# Substitutions in a minibinder against a peptidase C39 domain-containing protein

The target was a peptidase C39 domain-containing protein from Armatimonadota.

Target sequence, possibly a single domain: MRVLQAQPSSGFCGHRALERWMEEIKSPVKTRNEALAKLASRPLVSVDALSRSLSEVGVAHRVVSPELLNSETVPAILWLDRGHFVVVLSRSARGWIVFDPDDSEHSRSWSEDRLTAERGKLAIVR

Starting binder sequence: MKMTLDELRDRVDEMFEERAKDYNKSYNFFISEDENGDLDAELDAPDDEELKEAFKEIVKEYEESNR

All structures and changes in binding described here were predicted by computation, and none was measured.

## Candidate 1: E17N and P46K

Our model estimated that E17N with P46K boosted binding, and both were carried forward. In the binder's first helix, Asn17 stayed against target Arg42 but gave up the salt bridge of Glu17. Loop residue Lys46 grazed target Asp81, whereas proline had made no lasting contact. Elsewhere, binder Asp10 gained a salt bridge to target Arg52, Asp13 a hydrogen bond to target Ser46, and Tyr23 contact with target Leu44. These gains may have outweighed the lost bridge, though neither substitution could be credited alone.

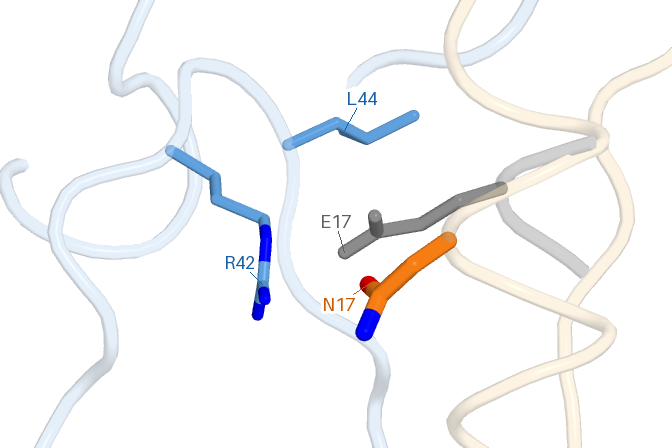
E17N near target Arg42 and Leu44, with the old side chain in gray, the new one in orange and target residues in blue. These views use one predicted model apiece and draw its polar contacts as dashes; a bond that most other predictions lack is treated as absent in the text.

## Candidate 2: R9H and F29H

For R9H with F29H, the prediction was a large impairment. In the first helix, His9 replaced arginine's salt bridge to target Asp48 with a hydrogen bond. In the first strand, His29 kept the backbone hydrogen bond to Asp48 but lost contact with target Ser46, and binder Tyr23 left target Leu44. Histidine, usually uncharged yet polar, may have been a poor replacement at either site.

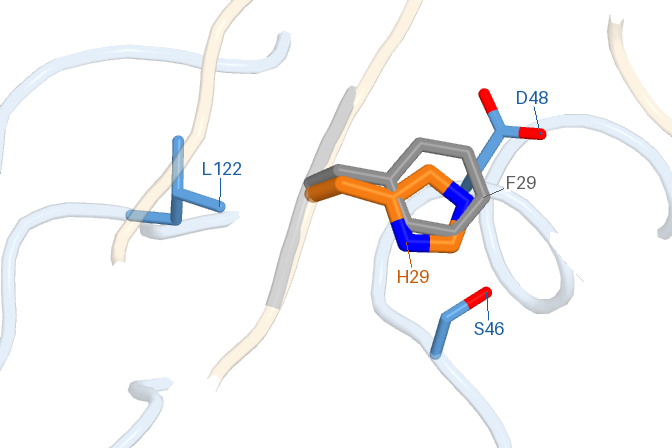
F29H beside target Ser46, Asp48 and Leu122.

## Candidate 3: F16Y and F29Y

Applied to the running best, F16Y with F29Y was predicted to be detrimental to binding. Helical Tyr16 lay against target Leu44, Val45 and Ser46, as phenylalanine had, and added a hydrogen bond to the Val45 backbone. Tyr29 preserved the contacts of Phe29. The cost seemed to arise elsewhere, as binder Asp10 and Asp13 lost their respective links to target Arg52 and Ser46.

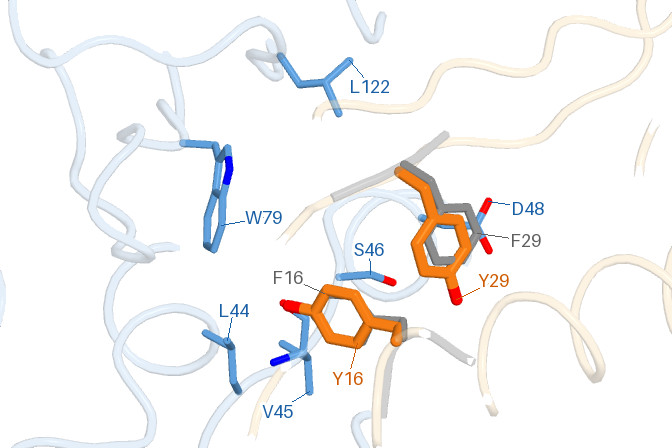
F16Y and F29Y among target Leu44, Val45, Ser46, Asp48, Trp79 and Leu122.

## Candidate 4: D13N and F29L

It would seem that D13N with F29L left predicted affinity far lower. Binder Asp13 had hydrogen-bonded to target Ser46, and Phe29 had rested against that serine and target Asp48. Both changes therefore affected one patch, but the variant could not be placed reliably on the target, so its contacts offered no explanation.

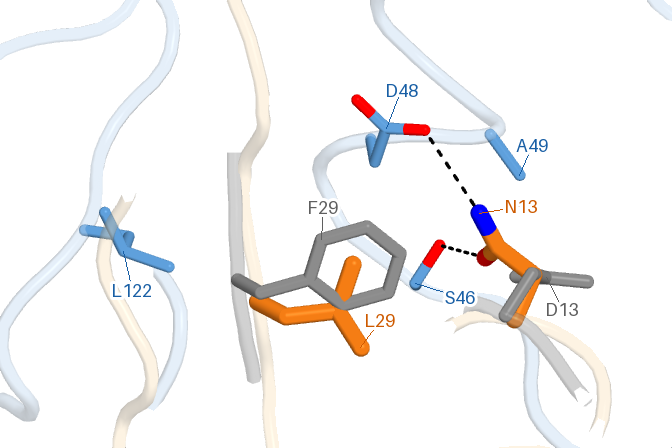
D13N and F29L near target Ser46, Asp48, Ala49 and Leu122.

## Candidate 5: D44W and K46R

The variant carrying D44W and K46R was modelled to associate about as readily as the running best and was not retained. In the second strand, Trp44 removed a negative charge near target Asp81 and lay against target Trp79, Lys121 and Leu122, while Arg46 formed a salt bridge with Asp81. However, the hydrogen bond from binder Asp44 to the Lys121 backbone disappeared, as did the contacts of binder Asp13 and Tyr23. Gains and losses may have cancelled.

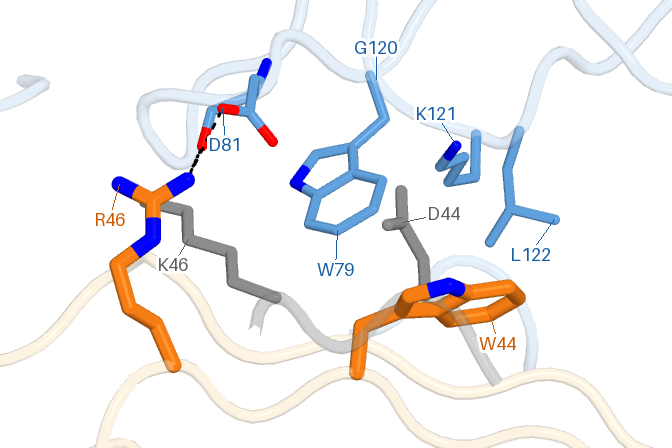
D44W and K46R beside target Trp79, Asp81, Gly120, Lys121 and Leu122.

## Candidate 6: F29Y

Our model estimated that F29Y alone greatly diminished binding. Tyr29 kept the contacts with target Ser46 and Asp48, yet binder Asp6 and Asp10 lost their salt bridges to target Arg52, and binder Asp13 its bond to Ser46. The extra hydroxyl may have disturbed the seating of the first helix. The milder loss in candidate 3 suggested that F16Y had partly compensated.

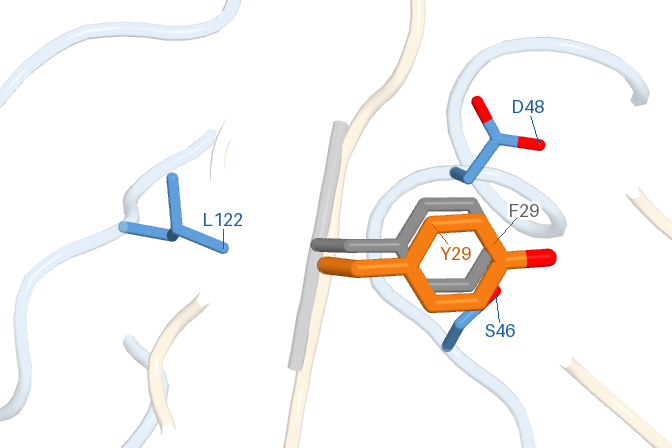
F29Y beside target Ser46, Asp48 and Leu122.

## Candidate 7: D10Y and Y27W

For D10Y with Y27W, the computed verdict was a probable impairment. Tyr10 forfeited the salt bridge to target Arg52, while loop residue Trp27 only brushed target Trp79, like the tyrosine before it. Binder Ser26 gained a hydrogen bond to the backbone of target Gly83, but binder Asp6 parted from Arg52 and binder Tyr23 from target Leu44. Weaker charge pairing around Arg52 was a plausible cause.

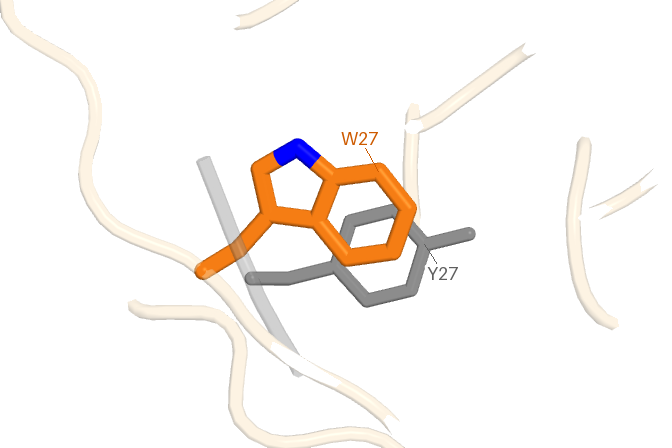
Y27W, with no target residue near enough to be drawn.

## Candidate 8: F16L and N28E

Introduced together, F16L and N28E were predicted to be highly detrimental to binding, and no dependable bound arrangement emerged. Binder Phe16 had covered the target loop from Leu44 to Ser46. Asn28, in the first strand, had nestled among target Ser46, Val47, Trp79 and Leu122 and hydrogen-bonded to the Val47 backbone. A longer, charged side chain may have suited that largely nonpolar site poorly, although the lost ring at position 16 could also have mattered.

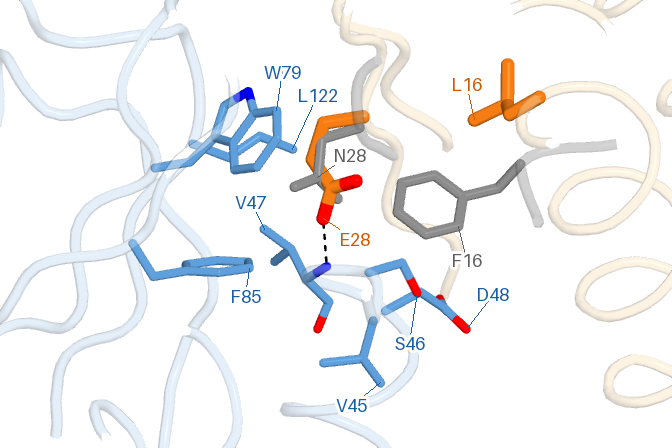
F16L and N28E among target Val45, Ser46, Val47, Trp79, Phe85 and Leu122.

## Candidate 9: S26P and V59L

It appeared that S26P with V59L left predicted affinity higher, and both joined the running best. Loop residue Ser26 had only skimmed target Leu44 and Gly83, whereas Pro26 settled against target Arg82 and Gly83. Binder Tyr23 lost its contact with Leu44. Position 59, in the second helix, made no persistent target contact before or after. Proline may have stiffened the loop in a useful shape, but an effect of Leu59 on the fold could not be excluded.

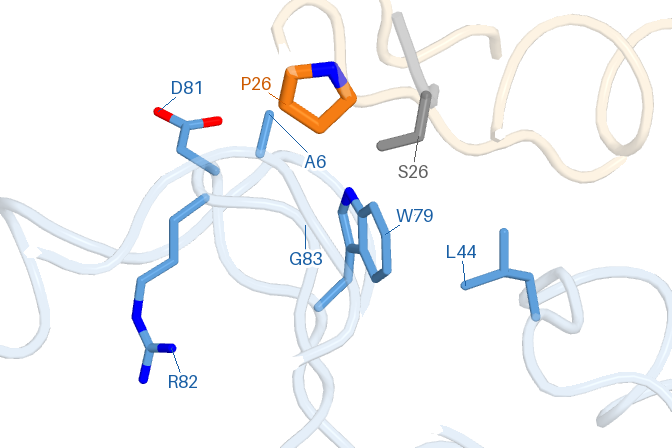
S26P near target Leu44, Trp79, Asp81, Arg82 and Gly83.

## Candidate 10: R9W and N24S

The variant with R9W and N24S was expected to associate far less readily than the running best. Trp9 still touched target Asp48 and Arg52, but a hydrogen bond replaced the salt bridge to Asp48, and binder Asp10 lost its bridge to Arg52. Loop position 24 had no lasting target contact in either form, making the lost charge pairs the likelier explanation.

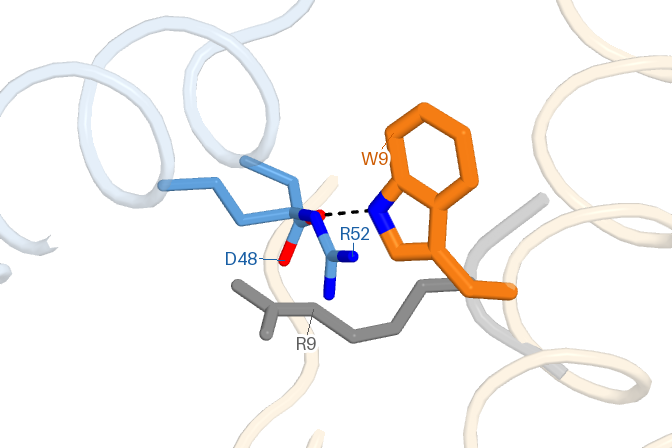
R9W beside target Asp48 and Arg52.

## Candidate 11: P26L

Our model estimated that P26L sharply diminished binding. Binder Pro26 had rested against target Arg82 and Gly83, and with leucine the binder had no reliable placement. Because serine had been tolerated here, leucine's bulk may have mattered in addition to the loss of proline's rigidity.

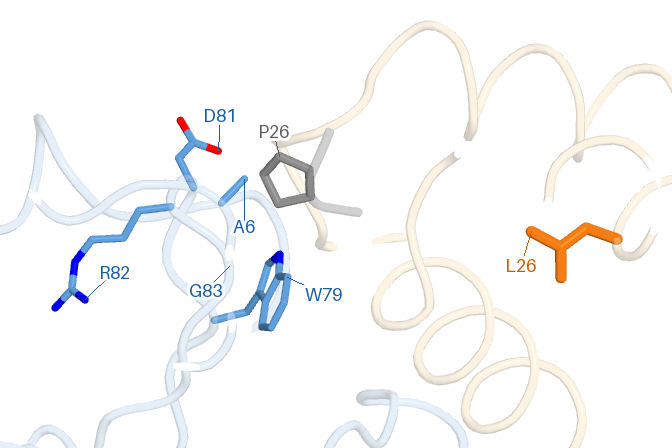
P26L laid onto the earlier design's pose, near target Trp79, Asp81, Arg82 and Gly83.

## Candidate 12: N17P and F29Q

For N17P with F29Q, the prediction was a severe impairment, with the bound geometry left uncertain. Binder Asn17 had touched target Arg42, and Phe29 had lain against target Ser46 and Asp48. Proline lacks the amide hydrogen needed within a helix, and glutamine offers no aromatic surface, so either could have been responsible.

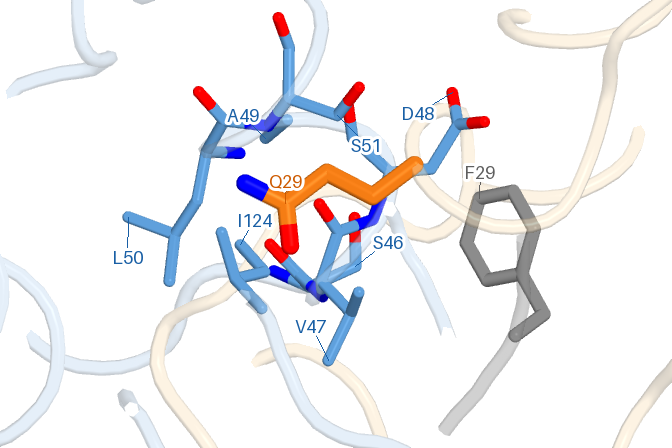
F29Q laid onto the earlier design's pose, near target Ser46, Val47, Asp48 and Ser51.

## Candidate 13: P26D and F30L

Applied to this binder, P26D with F30L was predicted to be strongly detrimental to binding. Phe30, in the first strand, had spanned target Asp48, Ser51, Val63 and Leu122, while Pro26 had met target Arg82 and Gly83. The new contacts could not be assigned with confidence. Aspartate may have loosened the loop or been repelled by target Asp81, and leucine may have underfilled the phenylalanine site.

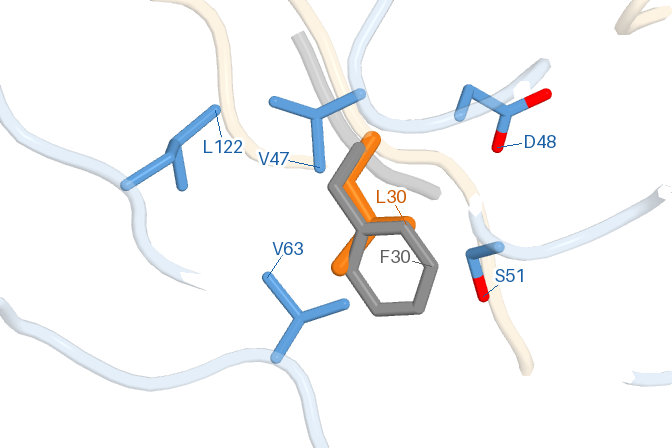
F30L among target Val47, Asp48, Ser51, Val63 and Leu122.

## Candidate 14: D10P and F30A

It would seem that D10P with F30A left computed affinity much lower. Pro10 lost the salt bridge to target Arg52, and Ala30 kept contact with target Asp48 and Val63 but not Ser51 or Leu122. Binder Phe16 also withdrew from target Val45 and Ser46. A distorted helix and a gap at position 30 were both plausible contributors.

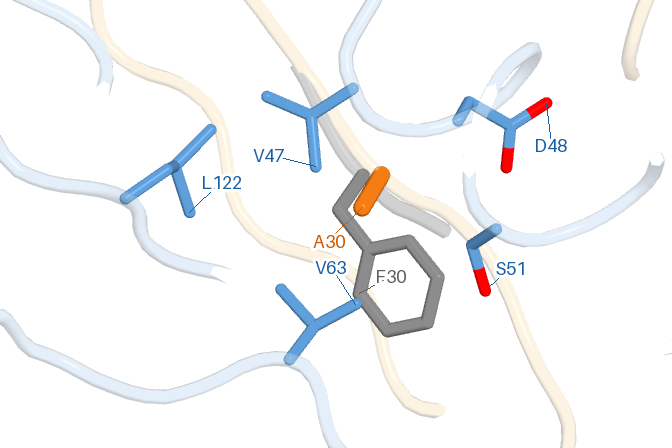
F30A among target Val47, Asp48, Ser51, Val63 and Leu122.

## Candidate 15: R9K

The R9K variant was modelled to associate about as readily as the running best, so Arg9 stayed. Lys9 preserved the salt bridge to target Asp48 while shedding both the packing and the like-charge proximity with target Arg52. Together with the histidine and tryptophan variants, this suggested that positive charge was the main requirement here.

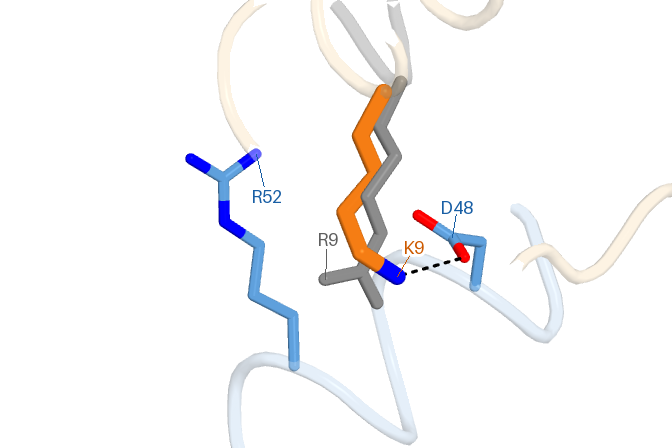
R9K beside target Asp48 and Arg52.

## Candidate 16: D10A

Our model estimated that D10A diminished binding. Alanine removed the salt bridge to target Arg52 and made no lasting contact in its place. This single substitution supported the inference that the acidic side chain was useful, which the paired changes in candidates 7 and 14 had left open.

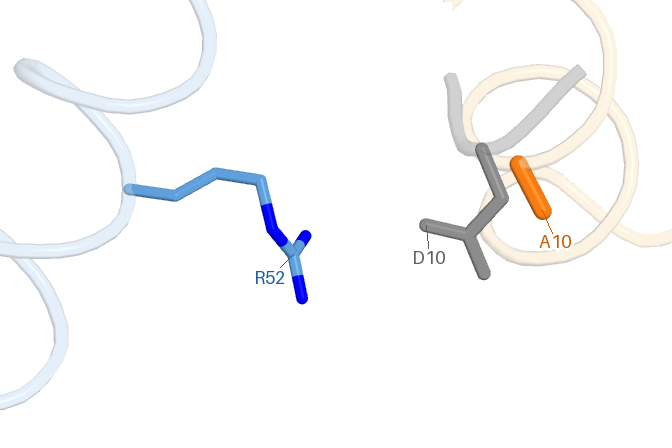
D10A beside target Arg52.

## Candidate 17: F30W and I31V

For F30W with I31V, a large impairment was predicted. Strand residue Val31 retained the hydrogen bond from its backbone to target Asp48. Trp30 touched target Asp48 and Val63 but, despite its size, lost Ser51 and Leu122, and binder Phe16 separated from target Val45 and Ser46. The larger ring may have shifted the binder out of position.

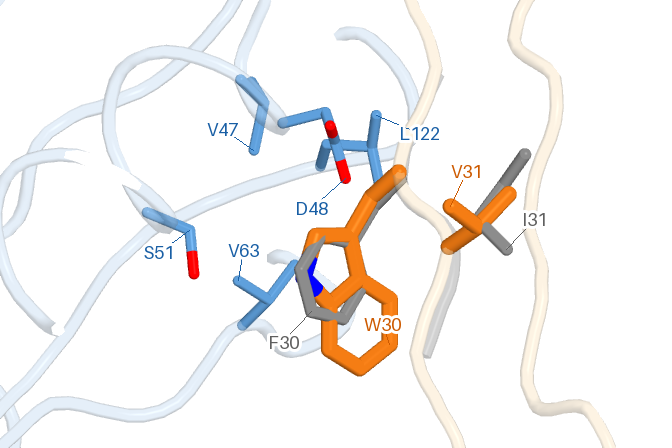
F30W and I31V among target Val47, Asp48, Ser51, Val63 and Leu122.

## Candidate 18: F30L

Applied alone, F30L was predicted to be highly detrimental to binding. Leu30 reached only target Val63, abandoning Asp48, Ser51 and Leu122. Since the variants containing alanine and tryptophan had also fared badly, the site appeared to favor the particular size and flat shape of phenylalanine.

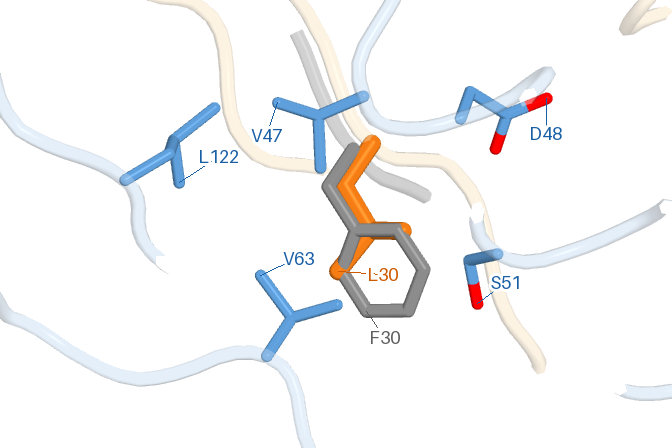
F30L beside target Val47, Asp48, Ser51, Val63 and Leu122.

## Candidate 19: Y27I

It appeared that Y27I left predicted affinity higher, and the substitution was kept. Both tyrosine and isoleucine made only glancing contact with target Trp79 from this binder loop, so the contacts did not explain the gain. The β-branched side chain might have favored a useful backbone shape between binder Pro26 and Asn28.

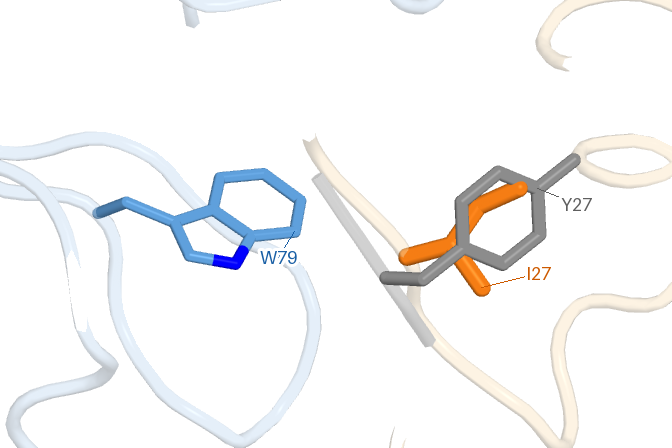
Y27I near target Trp79.

## The design with E17N, S26P, Y27I, P46K and V59L

Candidate 19 was the best design overall. It was predicted to bind far better than the starting binder, with a confidently modelled interface in which binder Lys46 formed a salt bridge with target Asp81.

Final binder sequence: MKMTLDELRDRVDEMFNERAKDYNKPINFFISEDENGDLDAELDAKDDEELKEAFKEILKEYEESNR

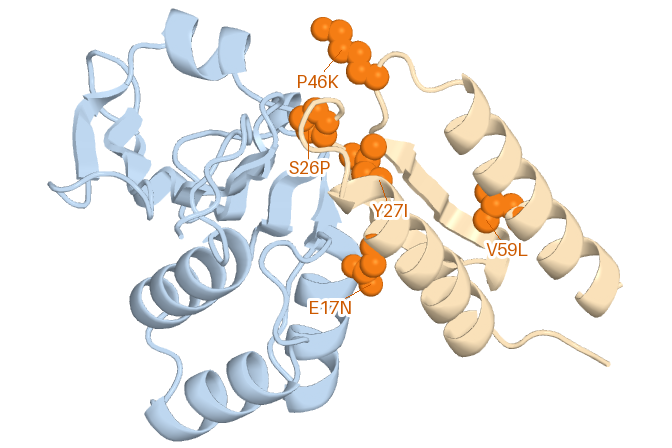
The whole final complex, with the target in pale blue, the binder in pale orange and side chains that differ from the start as orange spheres.

## What the predictions favored

The predictions favored a binder strand laid along the target's Ser46 to Ser51 segment, with the backbone of binder residues 29 and 31 hydrogen-bonded to target Asp48. Phenylalanine was preferred at positions 29 and 30, where even the conservative F29Y and F30L were very costly. Binder Asn28 bonded to the backbone of target Val47, and Phe16 covered the adjacent target loop, although neither was varied alone.

Complementary charges surrounded this core. The favored binder had arginine or lysine at position 9 for target Asp48, and acidic residues at positions 6 and 10 for target Arg52. A basic residue at position 46 paired with target Asp81, though its contribution was not isolated. In the loop preceding the strand, Pro26 and Ile27 fared best.

Changes to avoid, according to the predictions, were replacing Phe29 or Phe30, removing the charge at position 9 or 10, putting leucine at position 26, and probably introducing proline into the first helix. Extra bulk was no dependable route to tighter predicted binding, as local gains often came with lost contacts elsewhere in the interface.